The surface this antibody Fv covered on ThiS, a thiamine biosynthesis protein from a Gammaproteobacteria bacterium, ran from an aromatic loop near the N terminus across neighbouring strands to a helix. Every structure and binding effect described here was computed, not measured.

Target sequence: MTIYYYSFIDMNIFINQEKKFVEENTNLNLLLKKLRIEDKYLAIEVNLEIIPKSKYSQYIIKENDKIEIIRAVGGG

Starting design: VH: EVQLVESGGGLVQPGGSLRLSCAASGFTLSDSVIHWVRQAPGKGLEWVARIFPNIGKTRYADSVKGRFTISADTSKNTAYLQMNSLRAEDTAVYYCAKALDPYTSSGLDVWGQGTLVTVSS VL: DIQMTQSPSSLSASVGDRVTITCRASQDIVHVVGNALAWYQQKPGKAPKLLIYWADKLQSGVPSRFSGSGSGTDFTLTISSLQPEDFATYYCQQTIMDYRTFGQGTKVEIK

In silico complex, binder last:
Amino acid sequence: MTIYYYSFIDMNIFINQEKKFVEENTNLNLLLKKLRIEDKYLAIEVNLEIIPKSKYSQYIIKENDKIEIIRAVGGG
Amino acid sequence: EVQLVESGGGLVQPGGSLRLSCAASGFTLSDSVIHWVRQAPGKGLEWVARIFPNIGKTRYADSVKGRFTISADTSKNTAYLQMNSLRAEDTAVYYCAKALDPYTSSGLDVWGQGTLVTVSS
Amino acid sequence: DIQMTQSPSSLSASVGDRVTITCRASQDIVHVVGNALAWYQQKPGKAPKLLIYWADKLQSGVPSRFSGSGSGTDFTLTISSLQPEDFATYYCQQTIMDYRTFGQGTKVEIK
Repeated sequence: MTIYYYSFIDMNIFINQEKKFVEENTNLNLLLKKLRIEDKYLAIEVNLEIIPKSKYSQYIIKENDKIEIIRAVGGG
Repeated sequence: EVQLVESGGGLVQPGGSLRLSCAASGFTLSDSVIHWVRQAPGKGLEWVARIFPNIGKTRYADSVKGRFTISADTSKNTAYLQMNSLRAEDTAVYYCAKALDPYTSSGLDVWGQGTLVTVSS
Repeated sequence: DIQMTQSPSSLSASVGDRVTITCRASQDIVHVVGNALAWYQQKPGKAPKLLIYWADKLQSGVPSRFSGSGSGTDFTLTISSLQPEDFATYYCQQTIMDYRTFGQGTKVEIK
């Protein structure tokens, strides 16, 4: 029995230092959609490592991941 | 129109078995998450089980684990609750319900009319 | 498990009254989408009806006199001007964990 045979359940993560629930098997693209954030002019850091935009669909969020969503230039 | 219809309730002796059906119409079962929720006479709502029909993943309340089995037949657009080793405390109206959104933590937006299960010695 | 506690267990009210019902979760139910709490109305002999999801989102077809508020662990359902058809039992439900636990219910009765 592997982890992918468990049902979809909610897990804890941290987004900009705030603890939140998200469904298991959520990738970074889907996370942005759930947060209603467009992926223009931003960077995502997970556990102190910048994740390239080309890898967002491949990065599966893990329990207790520390995710920083950083707006580029202008603070908008 | 989106609809769920339960059937299969009735009278049964303790230790007996029943199989409930939840027939879906107006939507594809495999695109959704189906729940069973029960209500004992004069009591509140109690969640029982759910299934993601497209991948067959299930979860159960502790009170029914090992005795009840939720399943789905997507070719018949129908979910089932097989209830074994029934006890008096399983007496309830059993509802099936559909989650509003299968991919997020949302409410149950479509409910059937319920089917009564009575377990009496 | 996340336990859900409703208050009051019952209340008596007149048509036109403002009614509030509270629901407390044993832990935060904050999701990336919003607060994972639903409210249901149930009349005798009928299935529950979804009123509110994500704590404050009004389900389609539900009258605007119903509203939800709150965050974290503390939530409120409000009926701004009670109508004859609103005499029912109301349930909250946390929708964050697989065990989608319900509150024990609040019965709203005619005074």

HC and LC mark the binder's heavy and light chains, and residues with neither label belong to the target. Numbering is sequential along each chain and follows no antibody scheme.

The first variant was HC R59S + HC T104K + LC V32M. HC Arg59 and HC Thr104 had only grazed the target, while LC Val32 in CDR-L1 lay against Lys20, Val22, Leu31, Lys34 and Leu35 and paired its backbone with Phe21. Predicted affinity fell sharply, and the starting design remained the incumbent, the best so far. No reliable complex emerged. Methionine may have been too long for the space between strand and helix, though its effect was not isolated.

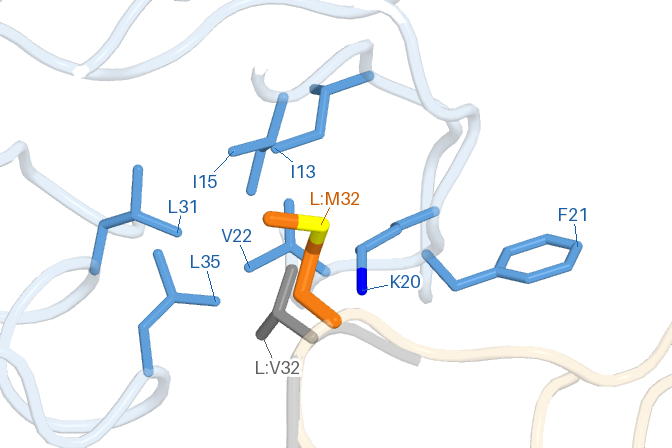
LC V32M on the earlier pose near Val22, Leu31 and Leu35, with the old side chain gray, the new one orange and target residues blue. Dashes in these pictures mark polar contacts in a single prediction; the discussion ignores those that don't recur across predictions.

HC T104Y + LC M97F enlarged two residues in faint contact, the threonine with Glu23 and Lys34 and the methionine with Asp10 and Phe21. The pair was expected to hurt and was dropped. The tyrosine rested on Lys34, the phenylalanine met Phe21, and HC Tyr103 reached Tyr4. These added contacts did not explain the loss.

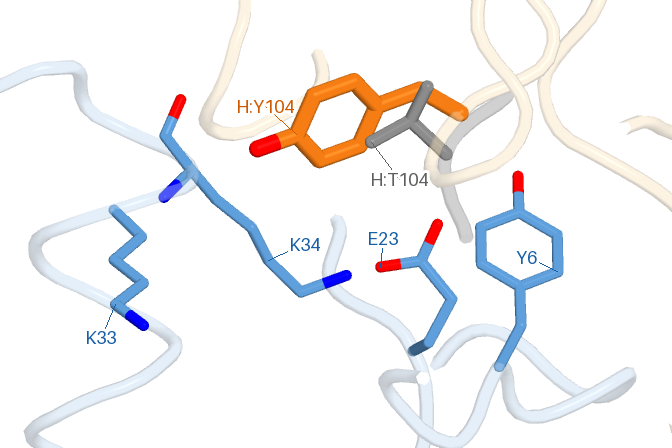
HC T104Y beside Glu23 and Lys34.

Next came HC S105R + LC V30Y + LC H31G + LC D98S. HC Ser105 had hydrogen-bonded to Asp10, LC Val30 and LC His31 had lined the strand from Lys20 to Glu23, and LC Asp98 had brushed Phe8 and Ile9. By the model, this variant was far less likely to bind. Its placement was uncertain, perhaps because glycine removed the histidine's packing and bond to Glu23, or because arginine crowded a serine-sized site.

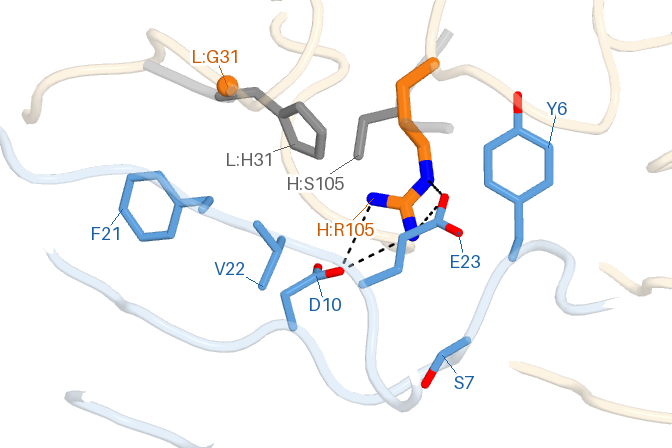
HC S105R and LC H31G with Asp10, Phe21 and Glu23.

In HC V33L + HC F52E + LC I96L + LC M97N, the valine had lacked a steady contact, the phenylalanine had leaned on Phe8, and the isoleucine had covered Asp10 and Phe21, which the methionine only skimmed. Predicted affinity rose, and this variant became the incumbent. HC Leu33, HC Glu52 and LC Asn97 all met Phe8, while LC Leu96 kept the isoleucine's partners. Hydrogen bonds formed from HC Glu52 to the Phe8 backbone and, through a backbone group, between LC Asn97 and Asp10. Fuller enclosure of Phe8 probably contributed, but no single replacement could be credited.

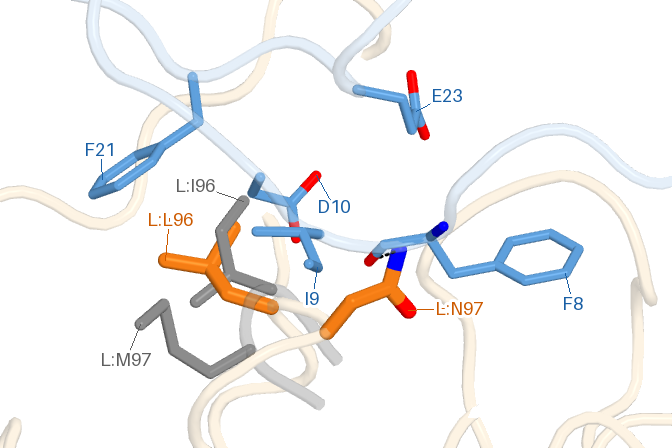
LC M97N and LC I96L with Phe8, Asp10 and Phe21.

LC V30T + LC N97I altered the valine on Lys20 and Phe21 and the new asparagine on Phe8 and Asp10. The combination was predicted to be damaging relative to the incumbent. Both positions kept their contacts and LC His31 gained a hydrogen bond to Asp10, so the contacts left the decline unexplained.

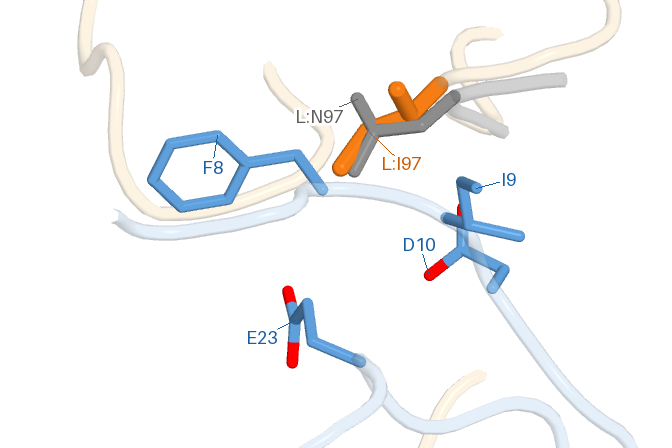
LC N97I next to Phe8, Ile9 and Asp10.

HC E52F + HC Y103F + LC N97Q replaced the glutamate bonded to the Phe8 backbone, a tyrosine loosely near Tyr4, Phe8 and Glu23, and the same asparagine. Predicted affinity fell. HC Phe52 touched Ile3 and Phe8, HC Phe103 touched Tyr6, and LC Gln97 added a bond to Glu23. Losing the glutamate's hydrogen bond, along with that from HC Ser105 to Asp10, may have outweighed these gains.

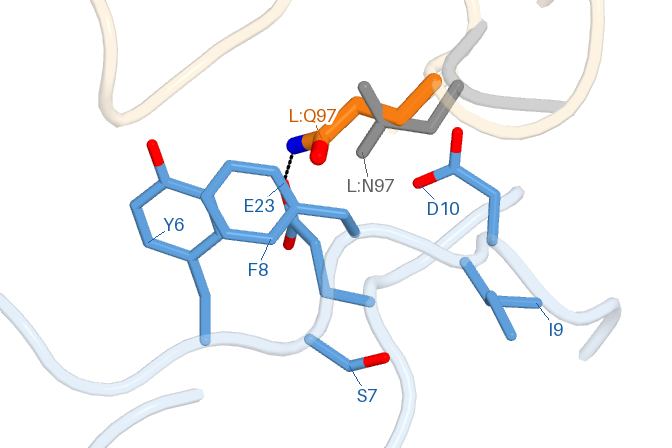
LC N97Q with Phe8, Asp10 and Glu23.

HC Y103T + LC V30L + LC V32P + LC V33D changed that tyrosine and the CDR-L1 valines, which together spanned the Phe21 strand and the helix at Lys34. The set was expected to hurt badly, and no dependable arrangement was found. Proline has no backbone NH to donate, so it could have disrupted the pairing with Phe21.

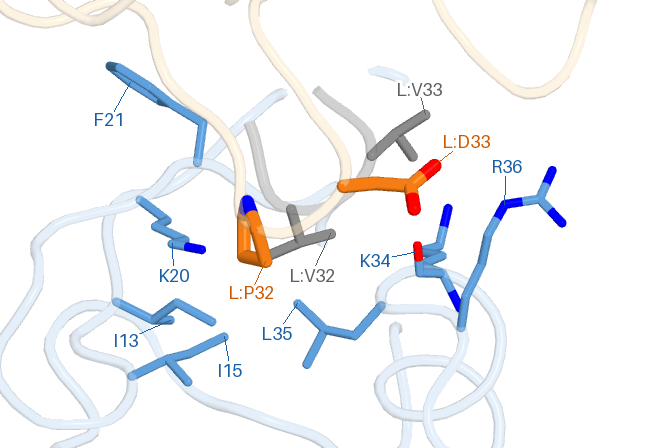
LC V32P and LC V33D on the earlier pose, near Phe21, Lys34 and Leu35.

HC K57R + HC G107P + LC D98K involved lightly engaged positions. In the incumbent, the lysine just reached Ser7, the glycine had no stable partner, and the aspartate grazed Ile9 and Asp10. The variant was predicted to be advantageous and was carried forward. HC Arg57 bonded to the Tyr6 backbone and lay against Phe8, and HC Thr104 gained a bond to Glu23. HC Pro107 made no lasting contact and LC Lys98 only brushed Asp10, but they might have stiffened CDR-H3 and eased charge repulsion, respectively.

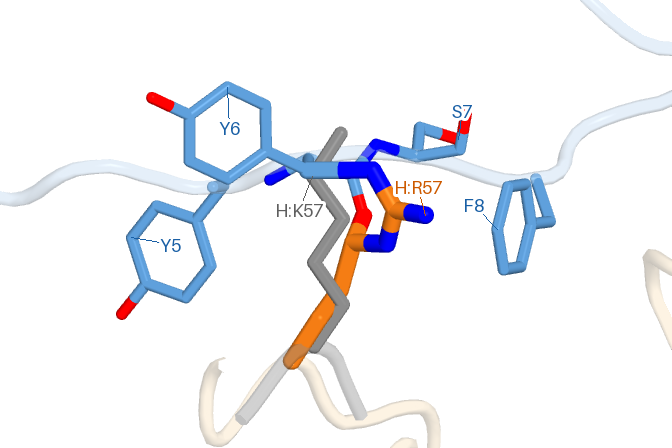
HC K57R near Tyr6 and Phe8, with the old binder laid onto the new pose.

HC E52D + LC D28A shortened the glutamate resting on Phe8 and removed an aspartate at the fringe of Phe21. The model made this variant less likely to bind than the new incumbent. LC Ala28 remained marginal, while HC Asp52 lost steady contact, suggesting that the same charge on a shorter side chain could not reach Phe8.

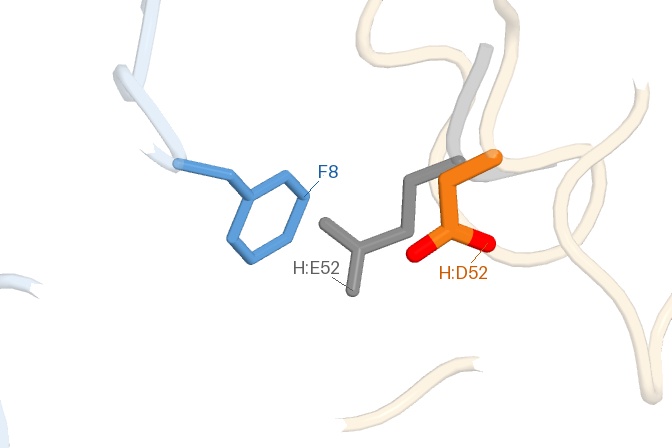
HC E52D and the target's Phe8.

HC S105K + LC V32W + LC L96K + LC N97K followed. The serine had bonded to Asp10 and Glu23, the valine had sat between strand and helix, and the CDR-L3 pair had covered Phe8, Asp10 and Phe21. Predicted affinity dropped steeply, leaving no trustworthy structure. Tryptophan was probably too bulky, and the lysines may have fitted poorly despite the acidic residues nearby.

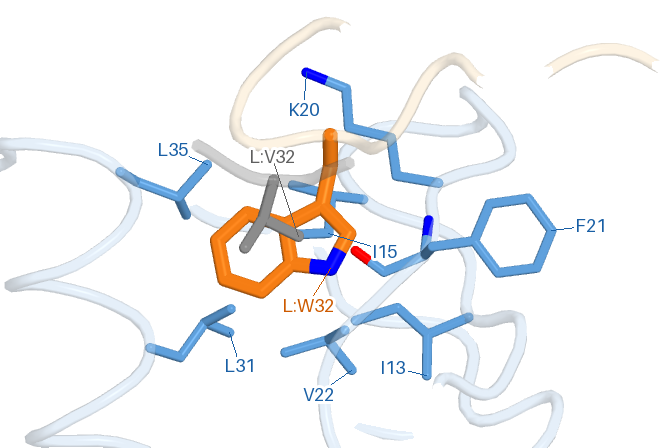
LC V32W on the earlier pose, among Ile15, Val22, Leu31 and Leu35.

Neither residue replaced in HC D31S + HC A99L had touched the target consistently. The pair was expected to help, and it became the incumbent. HC Ser31 made a backbone hydrogen bond with Tyr6, whereas HC Leu99 had no steady partner. Elsewhere, HC Arg59 met Phe8, HC Tyr103 met Tyr6, and LC Asn97 bonded to Ser7. The replacements may have acted partly indirectly, settling the binder's loops around the target's aromatic loop.

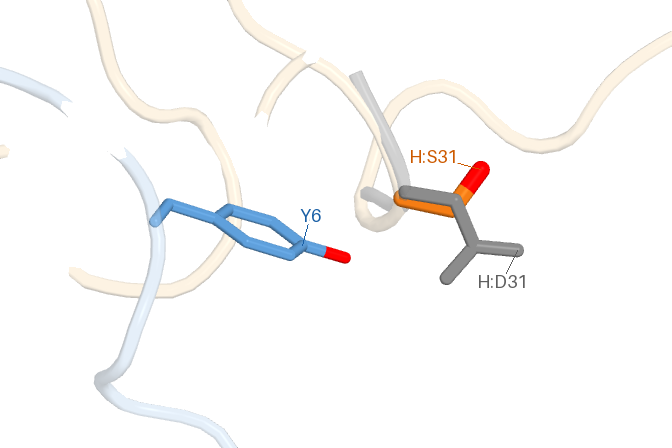
HC D31S beside Tyr6, with the old binder laid onto the new pose.

HC P102L + LC H31G + LC N97T exchanged a proline that touched Tyr6 and paired backbones with Ser7, the histidine along Phe21 to Glu23, and the asparagine along Ser7 to Asp10. This was predicted to be severely damaging. The binder could not be placed with confidence, as with the earlier variant containing LC H31G, which hinted that the histidine mattered.

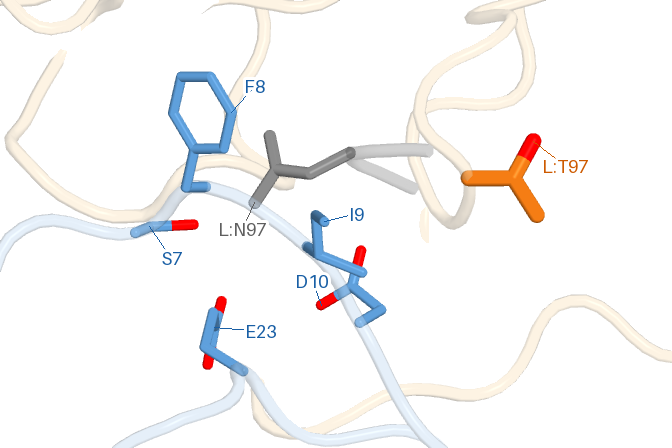
LC N97T on the earlier pose, near Ser7, Phe8 and Asp10.

In HC E52Q + HC R57Q + HC S105L + LC V32A, the glutamate and arginine had flanked Phe8, the serine had bonded to Asp10 and Glu23, and the valine's contacts by then included Ile15. Binding became much less likely in the model, with no credible complex. Leucine lacks the serine's hydroxyl, and alanine may have underfilled the valine's pocket.

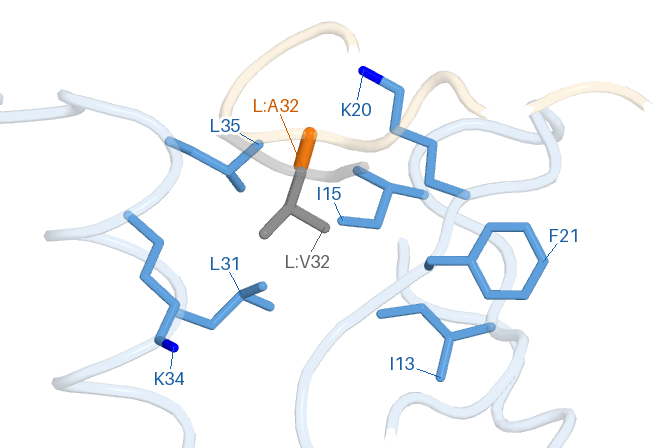
LC V32A on the earlier pose, facing Ile15, Leu31 and Leu35.

HC S32M + HC L33T + LC L96Y replaced a serine at the edge of Tyr6, the leucine on Tyr6 and Phe8, and the leucine on Asp10 and Phe21. A large fall in predicted affinity followed, and the new contacts could not be established. Threonine might have given the aromatic rings too little cover, or tyrosine might have crowded Phe21.

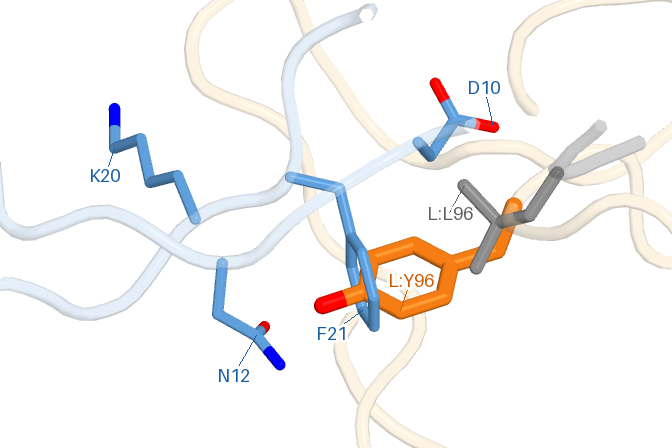
LC L96Y on the earlier pose, beside Asp10 and Phe21.

HC R59W + LC V32F put aromatic rings in place of an arginine on Phe8 and the valine in the pocket. It was expected to hurt greatly and gave no settled binding geometry. Overfilling of the pocket was plausible, although the tryptophan could have shared the blame.

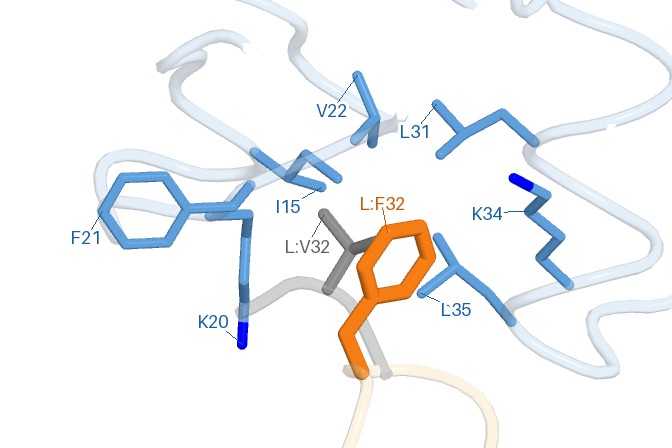
LC V32F with Ile15, Val22, Leu31 and Leu35.

HC E52N + HC T104G + LC N97L changed the glutamate on Tyr6 and Phe8, the threonine bonded to Glu23, and the asparagine bonded to Ser7 and Asp10. Predicted affinity fell far below the incumbent's. HC Asn52 kept only Phe8, HC Gly104 lost the Glu23 bond, and LC Leu97 packed more widely but lost the Ser7 bond. HC Pro102 also let go of Ser7, and HC Tyr103 of Tyr5 and Lys34, possibly because glycine loosened CDR-H3.

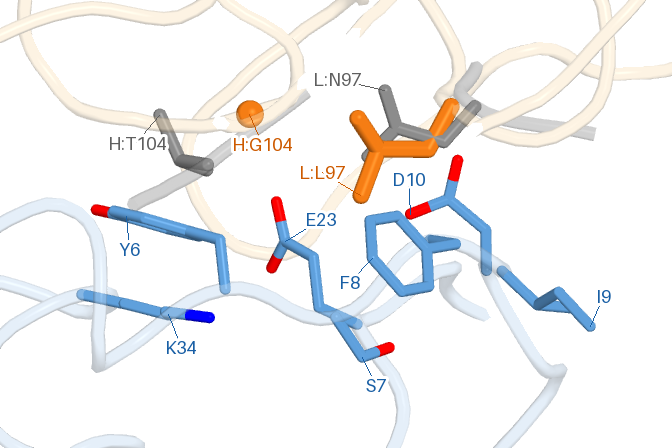
LC N97L and HC T104G with Ser7, Phe8, Asp10 and Glu23.

HC E52V + LC V32T again replaced the glutamate on Tyr6 and Phe8, together with the pocket valine. By the model, it was far less likely to bind, and its position was unresolved. Threonine is close to valine in shape, so burying its hydroxyl may have been costly, but the shorter side chain at HC position 52 could also have been responsible.

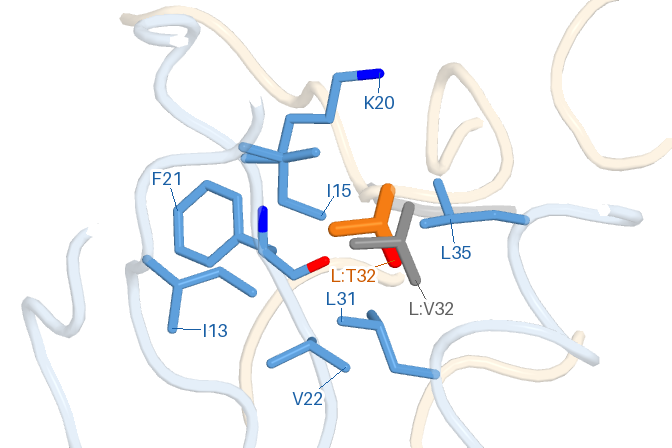
LC V32T on the earlier pose, among Ile15, Val22, Leu31 and Leu35.

The best design overall carried HC D31S + V33L + F52E + K57R + A99L + G107P and LC I96L + M97N + D98K. It was predicted to bind far better than the start, and its interface was modelled with confidence.

Final design: VH: EVQLVESGGGLVQPGGSLRLSCAASGFTLSSSLIHWVRQAPGKGLEWVARIEPNIGRTRYADSVKGRFTISADTSKNTAYLQMNSLRAEDTAVYYCAKLLDPYTSSPLDVWGQGTLVTVSS VL: DIQMTQSPSSLSASVGDRVTITCRASQDIVHVVGNALAWYQQKPGKAPKLLIYWADKLQSGVPSRFSGSGSGTDFTLTISSLQPEDFATYYCQQTLNKYRTFGQGTKVEIK

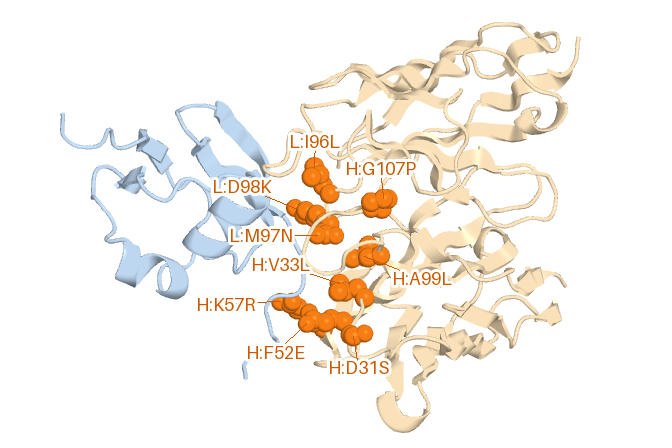
The final complex, with the target pale blue, the binder pale orange and side chains that differ from the start as orange spheres.

The predictions favored a binder that surrounded the target's aromatic loop while holding its strand and helix, although the preference at each position was inferred from combined replacements. Around Tyr6 and Phe8, they favored side chains with reach: HC Leu33, HC Glu52 and the arginines at HC positions 50, 57 and 59. HC Ser31, HC Pro102 and LC Asn97 added hydrogen bonds along that loop. The acidic Asp10 and Glu23 suited the small hydroxyl residues HC Thr104 and HC Ser105, with LC His31 bonding to Glu23 and an aliphatic LC Leu96 beside Phe21.

Between strand and helix, the predictions favored a compact, nonpolar valine at LC position 32, with its backbone and that of LC Val30 paired to Phe21. Every variant that put a larger, smaller, polar or proline residue at LC position 32 fared far worse. Also disfavored were variants with glycine at LC position 31 or HC position 104, a large side chain at HC position 105, or any substitute for HC Glu52 or LC Asn97, even when the replacement added contacts.